The target is a pectinesterase inhibitor domain-containing protein from Lupinus.

Target sequence: MAIKKGIEGQNYLLNLMKTNPSQAIHECATIDYNGSISSFKIAKVDLTQDPLSASYDAKIASDGPTKCEEAIKADNINDPTLFNMNKTILLLSDIASLAANKVGRF

Starting minibinder sequence: NLLQQLVEDKLNAFAKSPPAKKILKLEDKLDDDDDDDDDDKKKLSKKINDLKEFYADMIIKKAKKIYKKKKKKS

The two are predicted to dock like this:
């Protein structure tokens, strides 16, 4: 699930802090990724009972990686693995949102 | 809920799959080409959106198929 991918990204960011400690990476690992994980959890809960809300909650999960990327760019951090993880979460947000819209369409 | 878990599992598998990596590369190309014609950007953007829609539909279809099989055995 996107929740598992968010946790994997969070763990990578926490390990990255061991070699490149910065406020931007700390924000990504804590605030931004925690927000995304929470949004995906809420989307999962709503998926069968309120697919429209699940679609919305899945789409909001993209706010975390977006803020993370802005902070990383502001600090001039260039980590291709981190950028790829952020882009992966953004993709999962889009796919999860689209998939949630399809649950009600037997 | 079984359907919720099946969708979660298929989405997670998709995230690691070659098709997902291809979509990410296409999105990188869209961001890098500031000097491209508007027609080229629209074509690439549409291709990316079509791929996202296609895989979202496939994930839901696969999850529902497995869910229906397990419901019969219950």
């Amino acid at each position: 699930m996107a929740i598992k991918k968010g946790i994997e990204g969070q763990n990578y960011l926490l390990n990255l802090m061991k070699t490149n400690p910065s406020q931007a990476i700390h924000e990504c690992a804590t605030i931004d990724y925690n927000g995304s994980i929470s949004s995906f959890k809420i989307a999962k809960v709503d998926l069968t009972q309120d697919p429209l809300s699940a679609s919305y909650d899945a789409k909001i999960a993209s706010d975390g990686p977006t803020k993370c990327e802005e902070a990383i760019k502001a600090d001039n951090i260039n980590d291709p693995t981190l950028f790829n993880m952020n882009k992966t979460i953004l993709l999962l947000s889009d796919i999860a949102s689209l998939a949630a819209n399809k649950v009600g369409r037997f | 809920n079984l359907l919720q878990q099946l969708v979660e599992d298929k989405l997670n598998a998709f995230a690691k799959s070659p098709p997902a990596k291809k979509i990410l590369k296409l999105e990188d190309k869209l961001d890098d080409d500031d000097d491209d014609d508007d027609d080229d950007k629209k074509k690439l953007s549409k291709k990316i959106n079509d791929l996202k829609e296609f895989y979202a539909d496939m994930i839901i279809k696969k999850a529902k198929k497995i869910y229906k099989k397990k419901k019969k055995k219950s």

None of these binders has been made or tested; all structures and binding effects are computed predictions.

## Variant 1: L11W/I60N

Binder L11, in helix 1, rests against target M1, I95 and A96, while I60, in helix 3, meets target A99 and K102. How would a binder carrying L11W/I60N fare relative to the starting design?

Prediction: Likely far worse. The model cannot place this variant reliably on the target. Tryptophan may be too bulky, and polar asparagine may give up useful hydrophobic contact, but their effects cannot be separated.

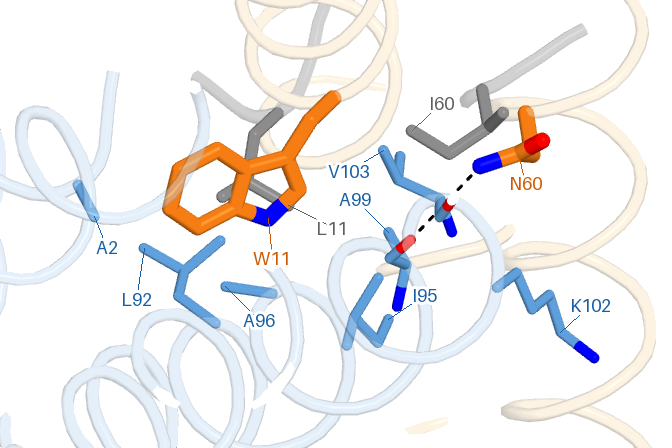
L11W/I60N near target I95, A96, A99 and K102, with old side chains in gray, new ones in orange and target residues in blue. Each close-up shows one of several predicted models, with close polar atoms joined by dashes; the text follows the consensus of the predictions, so the two can differ.

## Variant 2: K52A/A56G

In binder helix 3, K52 lies along target L91 and I95 and forms a salt bridge with D94. Binder A56 touches target L98, A99 and K102. Does K52A/A56G enhance binding?

Prediction: No, expected binding is greatly diminished. No dependable binding arrangement emerges. Alanine lacks lysine's reach and charge, and glycine tends to destabilize helices, so either mutation could be responsible.

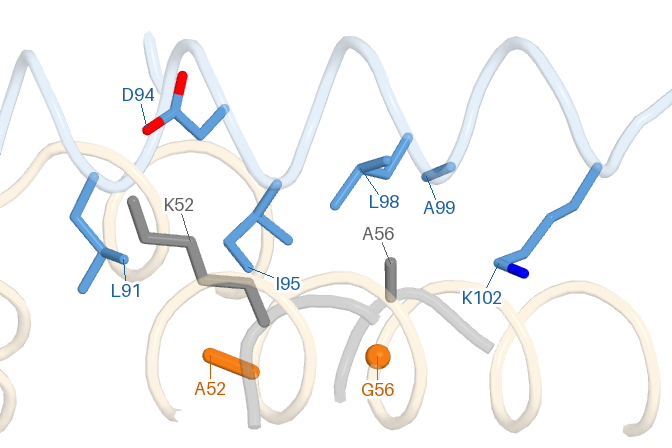
K52A/A56G overlaid on the earlier design's pose, beside target D94, I95, L98 and A99.

## Variant 3: D28P/K64R

Binder D28, in helix 2, forms a salt bridge with target K87, and K64, in helix 3, leans on target F106. Does D28P/K64R raise, lower or preserve binding?

Prediction: It lowers modelled binding. The binder's placement becomes uncertain. Proline removes the negative charge and may distort the helix, though arginine could also contribute.

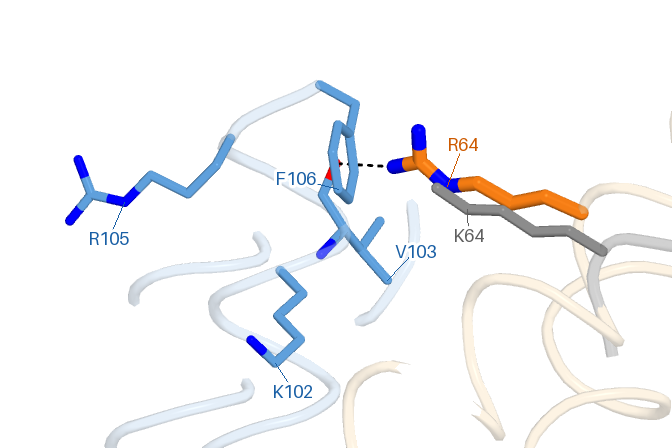
K64R near target V103, R105 and F106.

## Variant 4: A15W/I23P

Binder A15, in helix 1, contacts target L92, and I23, in helix 2, contacts target L91. In which direction does A15W/I23P shift affinity?

Prediction: Downward; affinity likely drops sharply. There is no trustworthy complex to inspect. Tryptophan may crowd a space that suits alanine, and proline may break helix 2.

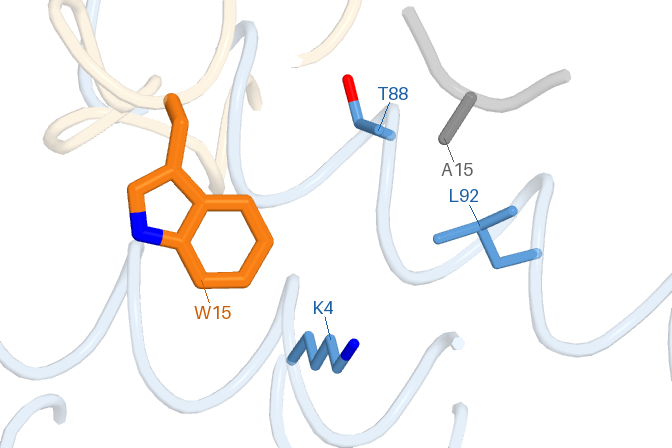
A15W overlaid on the earlier design's pose, near target K4, T88 and L92.

## Variant 5: L11I/K64F

The starting design is still the best so far, with L11 against target M1, I95 and A96, and K64 against target F106. Is binding preserved, improved or reduced following L11I/K64F?

Prediction: Greatly improved in the model, and both mutations are carried forward. I11 contacts target M1, A2 and A96, while F64 reaches target V103 as well as F106. The gain comes even though binder N12 loses its contacts with target M1, and Q4 its packing against target T48. Phenylalanine plausibly suits the hydrophobic V103/F106 patch better than lysine, and isoleucine may fit its site better, but neither is tried alone.

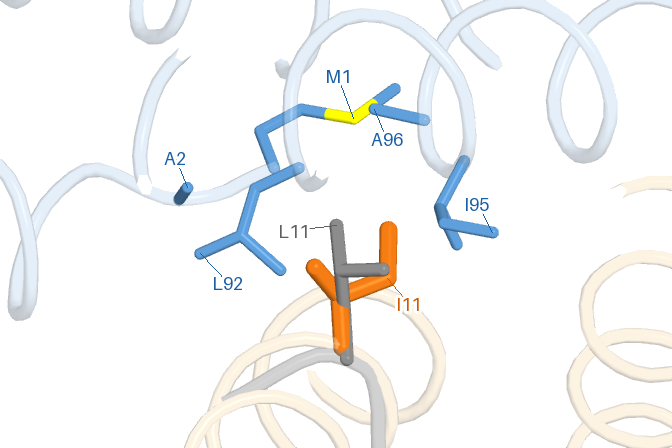
L11I among target M1, A2, L92, I95 and A96.

## Variant 6: E8A

Binder E8, in helix 1, lies against target K44 and pairs with its charge. In the computational model, does E8A tighten or loosen the complex?

Prediction: It loosens the complex considerably. A8 touches target M1 and makes a backbone hydrogen bond with it, while binder N12 gains contact with M1 and I11 loses it. These shifts apparently cannot replace the glutamate's combined packing and charge at target K44.

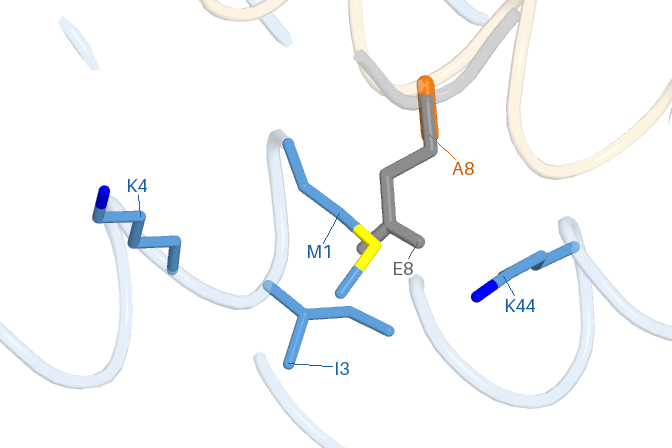
E8A near target M1, I3, K4 and K44.

## Variant 7: I66Q

Binder I66, in helix 3, has no consistent contact with the target. How would a binder with I66Q compare with the best design so far?

Prediction: Likely on par, and the mutation is not kept. Q66 also stays off the interface, which probably explains why a polar side chain is tolerated here.

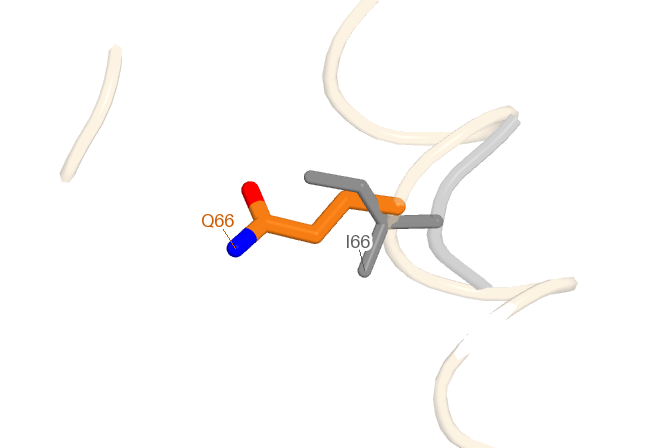
I66Q, with no target residue close enough to be drawn.

## Variant 8: A20L/A56W

Binder A20, in helix 2, only grazes target L91, while A56 sits against target L98 and A99. Is binding enhanced by A20L/A56W?

Prediction: No, it is expected to fall steeply. The model settles on no convincing complex. Tryptophan may wedge the helices apart where only a methyl group fitted, although the added bulk of L20 could matter too.

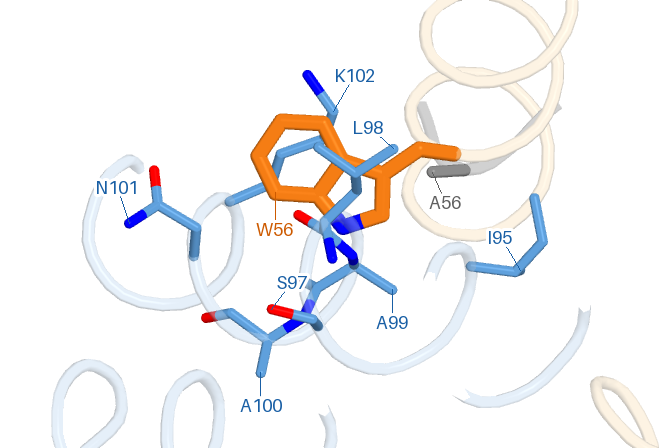
A56W overlaid on the earlier design's pose, near target I95, L98, A99 and K102.

## Variant 9: I11F/P19A

Binder I11 touches target M1, A2 and A96, whereas P19, in helix 2, makes no lasting contact. Consider I11F/P19A: does it raise, lower or preserve binding?

Prediction: It lowers computed binding substantially. F11 contacts target A2, L92, I95 and A96, binder N12 picks up target M1, and A19 stays off the interface. These contacts do not explain the loss. The ring may fit awkwardly, or removing proline may alter how helix 2 begins.

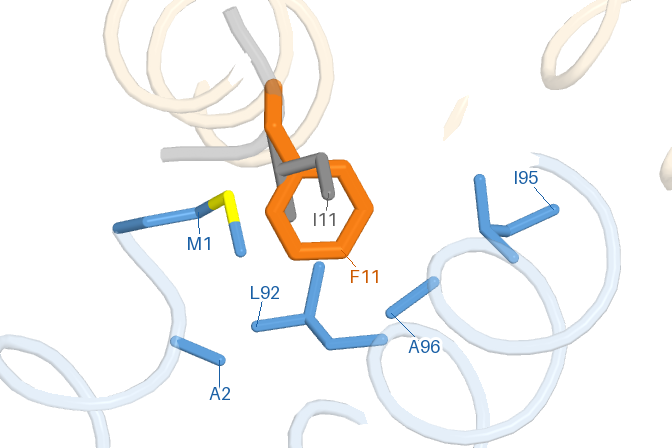
I11F among target A2, L92, I95 and A96.

## Variant 10: A56F/D57E

Binder A56 faces target L98 and A99, and its neighbor D57 forms a salt bridge with target K102. Which way does A56F/D57E move affinity?

Prediction: Downward; affinity likely drops a long way. The binder has no reliable placement. Since D57E keeps the charge, crowding by phenylalanine is the more plausible cause, in line with A56W, but both bulky replacements come with a second mutation.

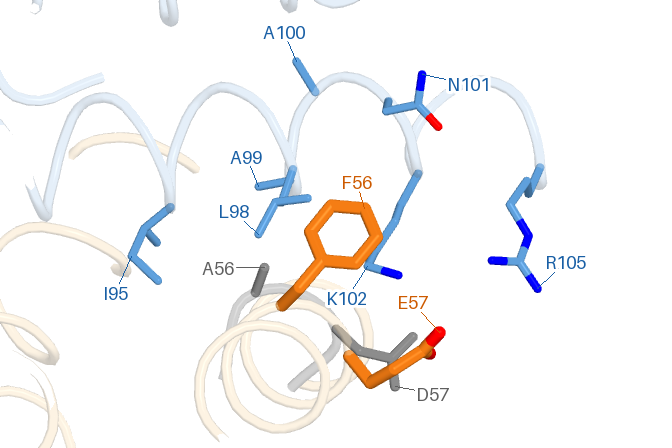
A56F/D57E overlaid on the earlier design's pose, near target L98, A99, K102 and R105.

## Variant 11: K52R

Binder K52 spans target L91, D94 and I95, pairing its charge with D94. Is binding preserved, improved or reduced after K52R?

Prediction: Greatly reduced in the model. R52 keeps the salt bridge and the I95 contact but leaves target L91, and binder A56 loses target A99. A new salt bridge from binder D31 to target K87 does not compensate. Positive charge alone seems insufficient: lysine's slim chain may fit where arginine's broad end group does not.

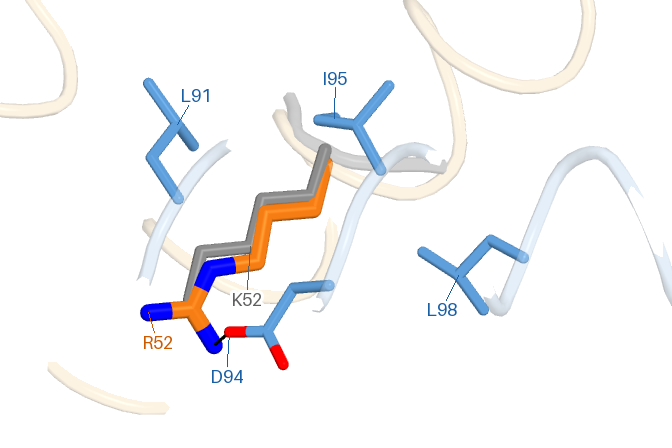
K52R beside target L91, D94, I95 and L98.

## Variant 12: K52Q/A56G

Binder K52 supplies the salt bridge to target D94 and packing against L91 and I95, while A56 meets target L98 and A99. Does K52Q/A56G tighten or loosen the modelled complex?

Prediction: It loosens it severely, leaving no well-defined arrangement. Glutamine is longer than alanine but still cannot form the salt bridge. Because A56G accompanies both K52A and K52Q, the glycine could also account for both losses.

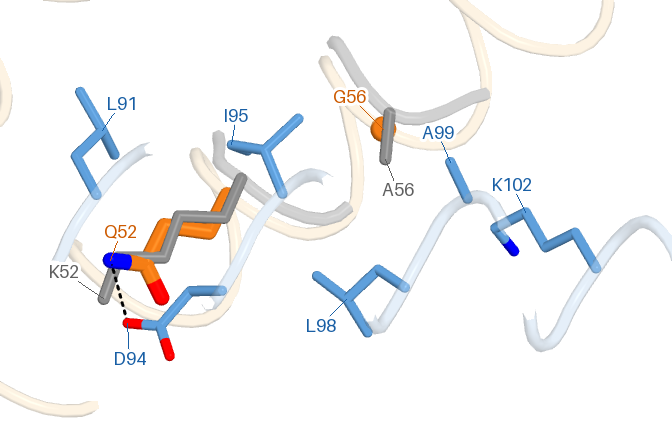
K52Q/A56G near target L91, D94, L98 and A99.

## Variant 13: N12S/E53S

Binder N12, in helix 1, lightly brushes target M1 through K5, and E53, in helix 3, forms a salt bridge with target K102. How would N12S/E53S fare against the best design so far?

Prediction: Likely worse. S12 only skims target M1 and K4, and S53 only skims target L98 and K102. The missing salt bridge is a reasonable explanation, though N12S may share the cost.

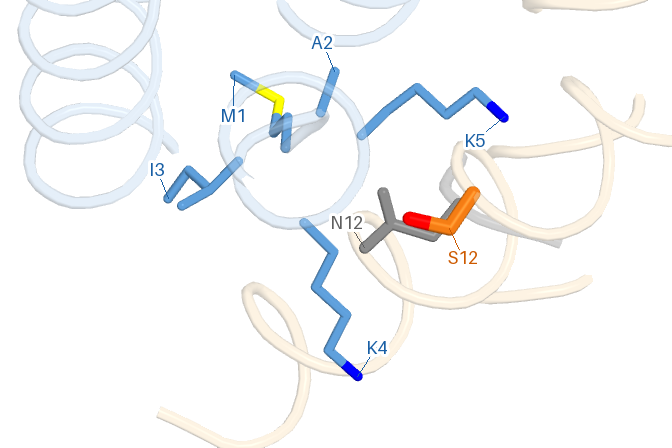
N12S beside target M1 through K5.

## Variant 14: D33M/E53D

Binder D33 sits in a loop without steady target contact, while E53 pairs with target K102. Does D33M/E53D enhance binding?

Prediction: Yes, modelled binding is enhanced, and both mutations are carried forward. D53 keeps the salt bridge, and M33 remains off the interface. Elsewhere, binder N12 gains a hydrogen bond to the backbone of target K5, and A15 packs against that lysine. The shorter acid may let the binder settle differently, but an indirect effect from the loop is also possible.

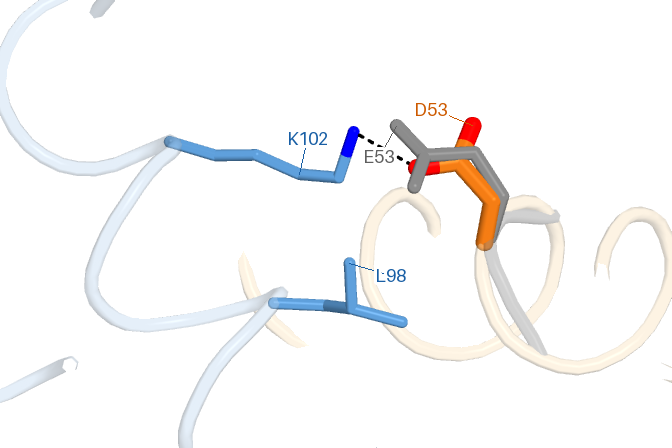
E53D near target L98 and K102.

## Variant 15: Q5E/K61Y

Binder Q5, in helix 1, hydrogen-bonds to target K44, and K61, in helix 3, rests on target F106. Does Q5E/K61Y raise, lower or preserve binding?

Prediction: It roughly preserves computed binding, and neither mutation is kept. E5 forms a salt bridge with target K44, but Y61 hardly reaches F106. Other contacts are traded: binder D57 gains a salt bridge to target K102, for example, while I11 loses target A2 and L92. The gains and losses may cancel.

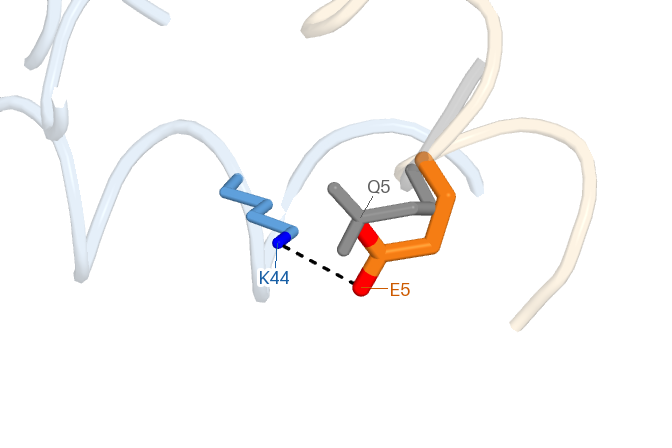
Q5E beside target K44.

## Variant 16: Q5D

The best design so far still has Q5 hydrogen-bonded to target K44. In which direction does Q5D shift affinity?

Prediction: Upward; affinity likely rises, and Q5D is carried forward. D5 forms a salt bridge with target K44, which seems to outweigh the contacts lost between binder I11 and target A2, and between binder N12 and A15 and target K5. E5 makes the same bridge without a net gain, so either the shorter acid fits better or K61Y masks glutamate's benefit.

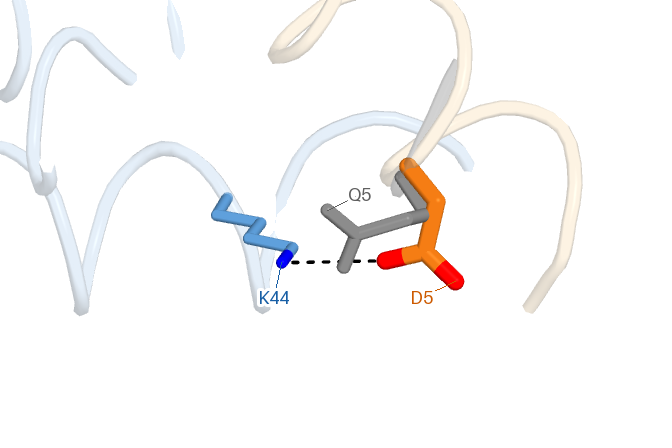
Q5D beside target K44.

## Variant 17: D28K/K52Y

Binder D28 pairs with target K87, and K52 pairs with target D94 while lying along L91 and I95. Is binding preserved, improved or reduced following D28K/K52Y?

Prediction: Strongly reduced in the model. K28 makes no stable contact, and Y52 touches target D94, I95 and L98 without a charge to offer. Losing both salt bridges probably outweighs new contacts such as binder N12 with target M1 and A2, and A20 with target L91.

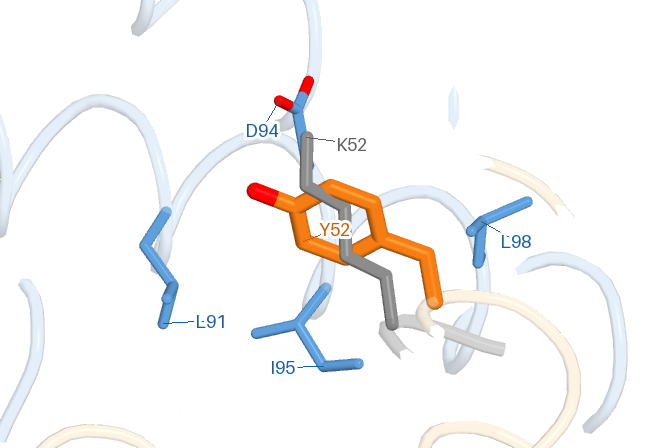
K52Y near target L91, D94, I95 and L98.

## Variant 18: K16D/K41R

Neither binder K16, in helix 1, nor K41, in helix 3, holds a steady contact with the target. Does K16D/K41R tighten or loosen the complex?

Prediction: Neither; modelled binding is about the same, and the mutations are not kept. D16 forms a salt bridge with target K5, while R41 stays off the interface. Binder E8 gains contact with target A2 and hydrogen bonds to the backbone of target I3 and K4, but loses its salt bridge to K44. One set of interactions may simply replace another.

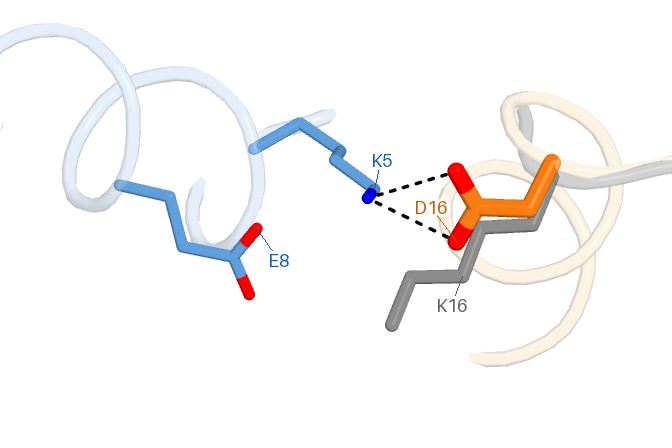
K16D near target K5 and E8.

## What this target wants from a binder

The best design overall is variant 16, which carries Q5D/L11I/D33M/E53D/K64F. It is predicted to bind far better than the starting design, and its interface is modelled with confidence.

Final sequence: NLLQDLVEDKINAFAKSPPAKKILKLEDKLDDMDDDDDDDKKKLSKKINDLKDFYADMIIKKAFKIYKKKKKKS

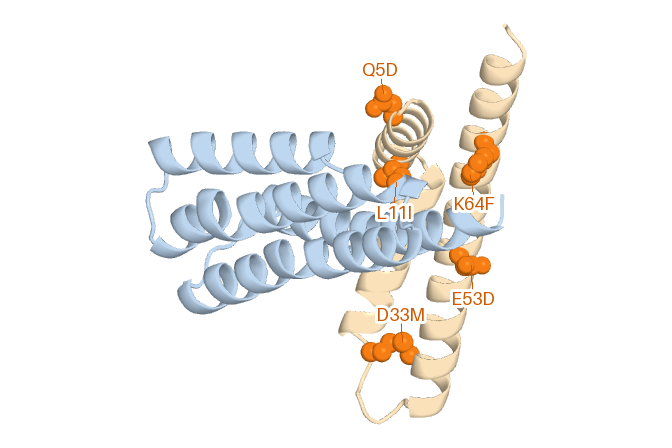
The whole final complex, with the target pale blue, the binder pale orange and side chains that differ from the start as orange spheres.

The predictions favor closely fitted hydrophobic side chains along the target helix that runs from K87 to V103. Binder I11, F14, A15, I23 and L24 cover target L91, L92, I95 and A96. Small A56 sits against target L98 and A99, and I60 and aromatic F64 cover target V103 and F106.

Around this surface, the predictions favor complementary charges: binder D5 and E8 for target K44, D28 for target K87, D53 for target K102, and K52 for target D94. Single mutations give the clearest support for aspartate at position 5, glutamate at 8 and lysine at 52, where even arginine fares poorly.

The predictions disfavor removing these charges, placing aromatic rings at binder positions 11, 15 or 56, putting glycine at 56, or introducing proline at 23 or 28. Most of these warnings rest on paired mutations, so the share of each is uncertain. A new salt bridge does not guarantee better predicted binding either, particularly when other contacts are lost along with it.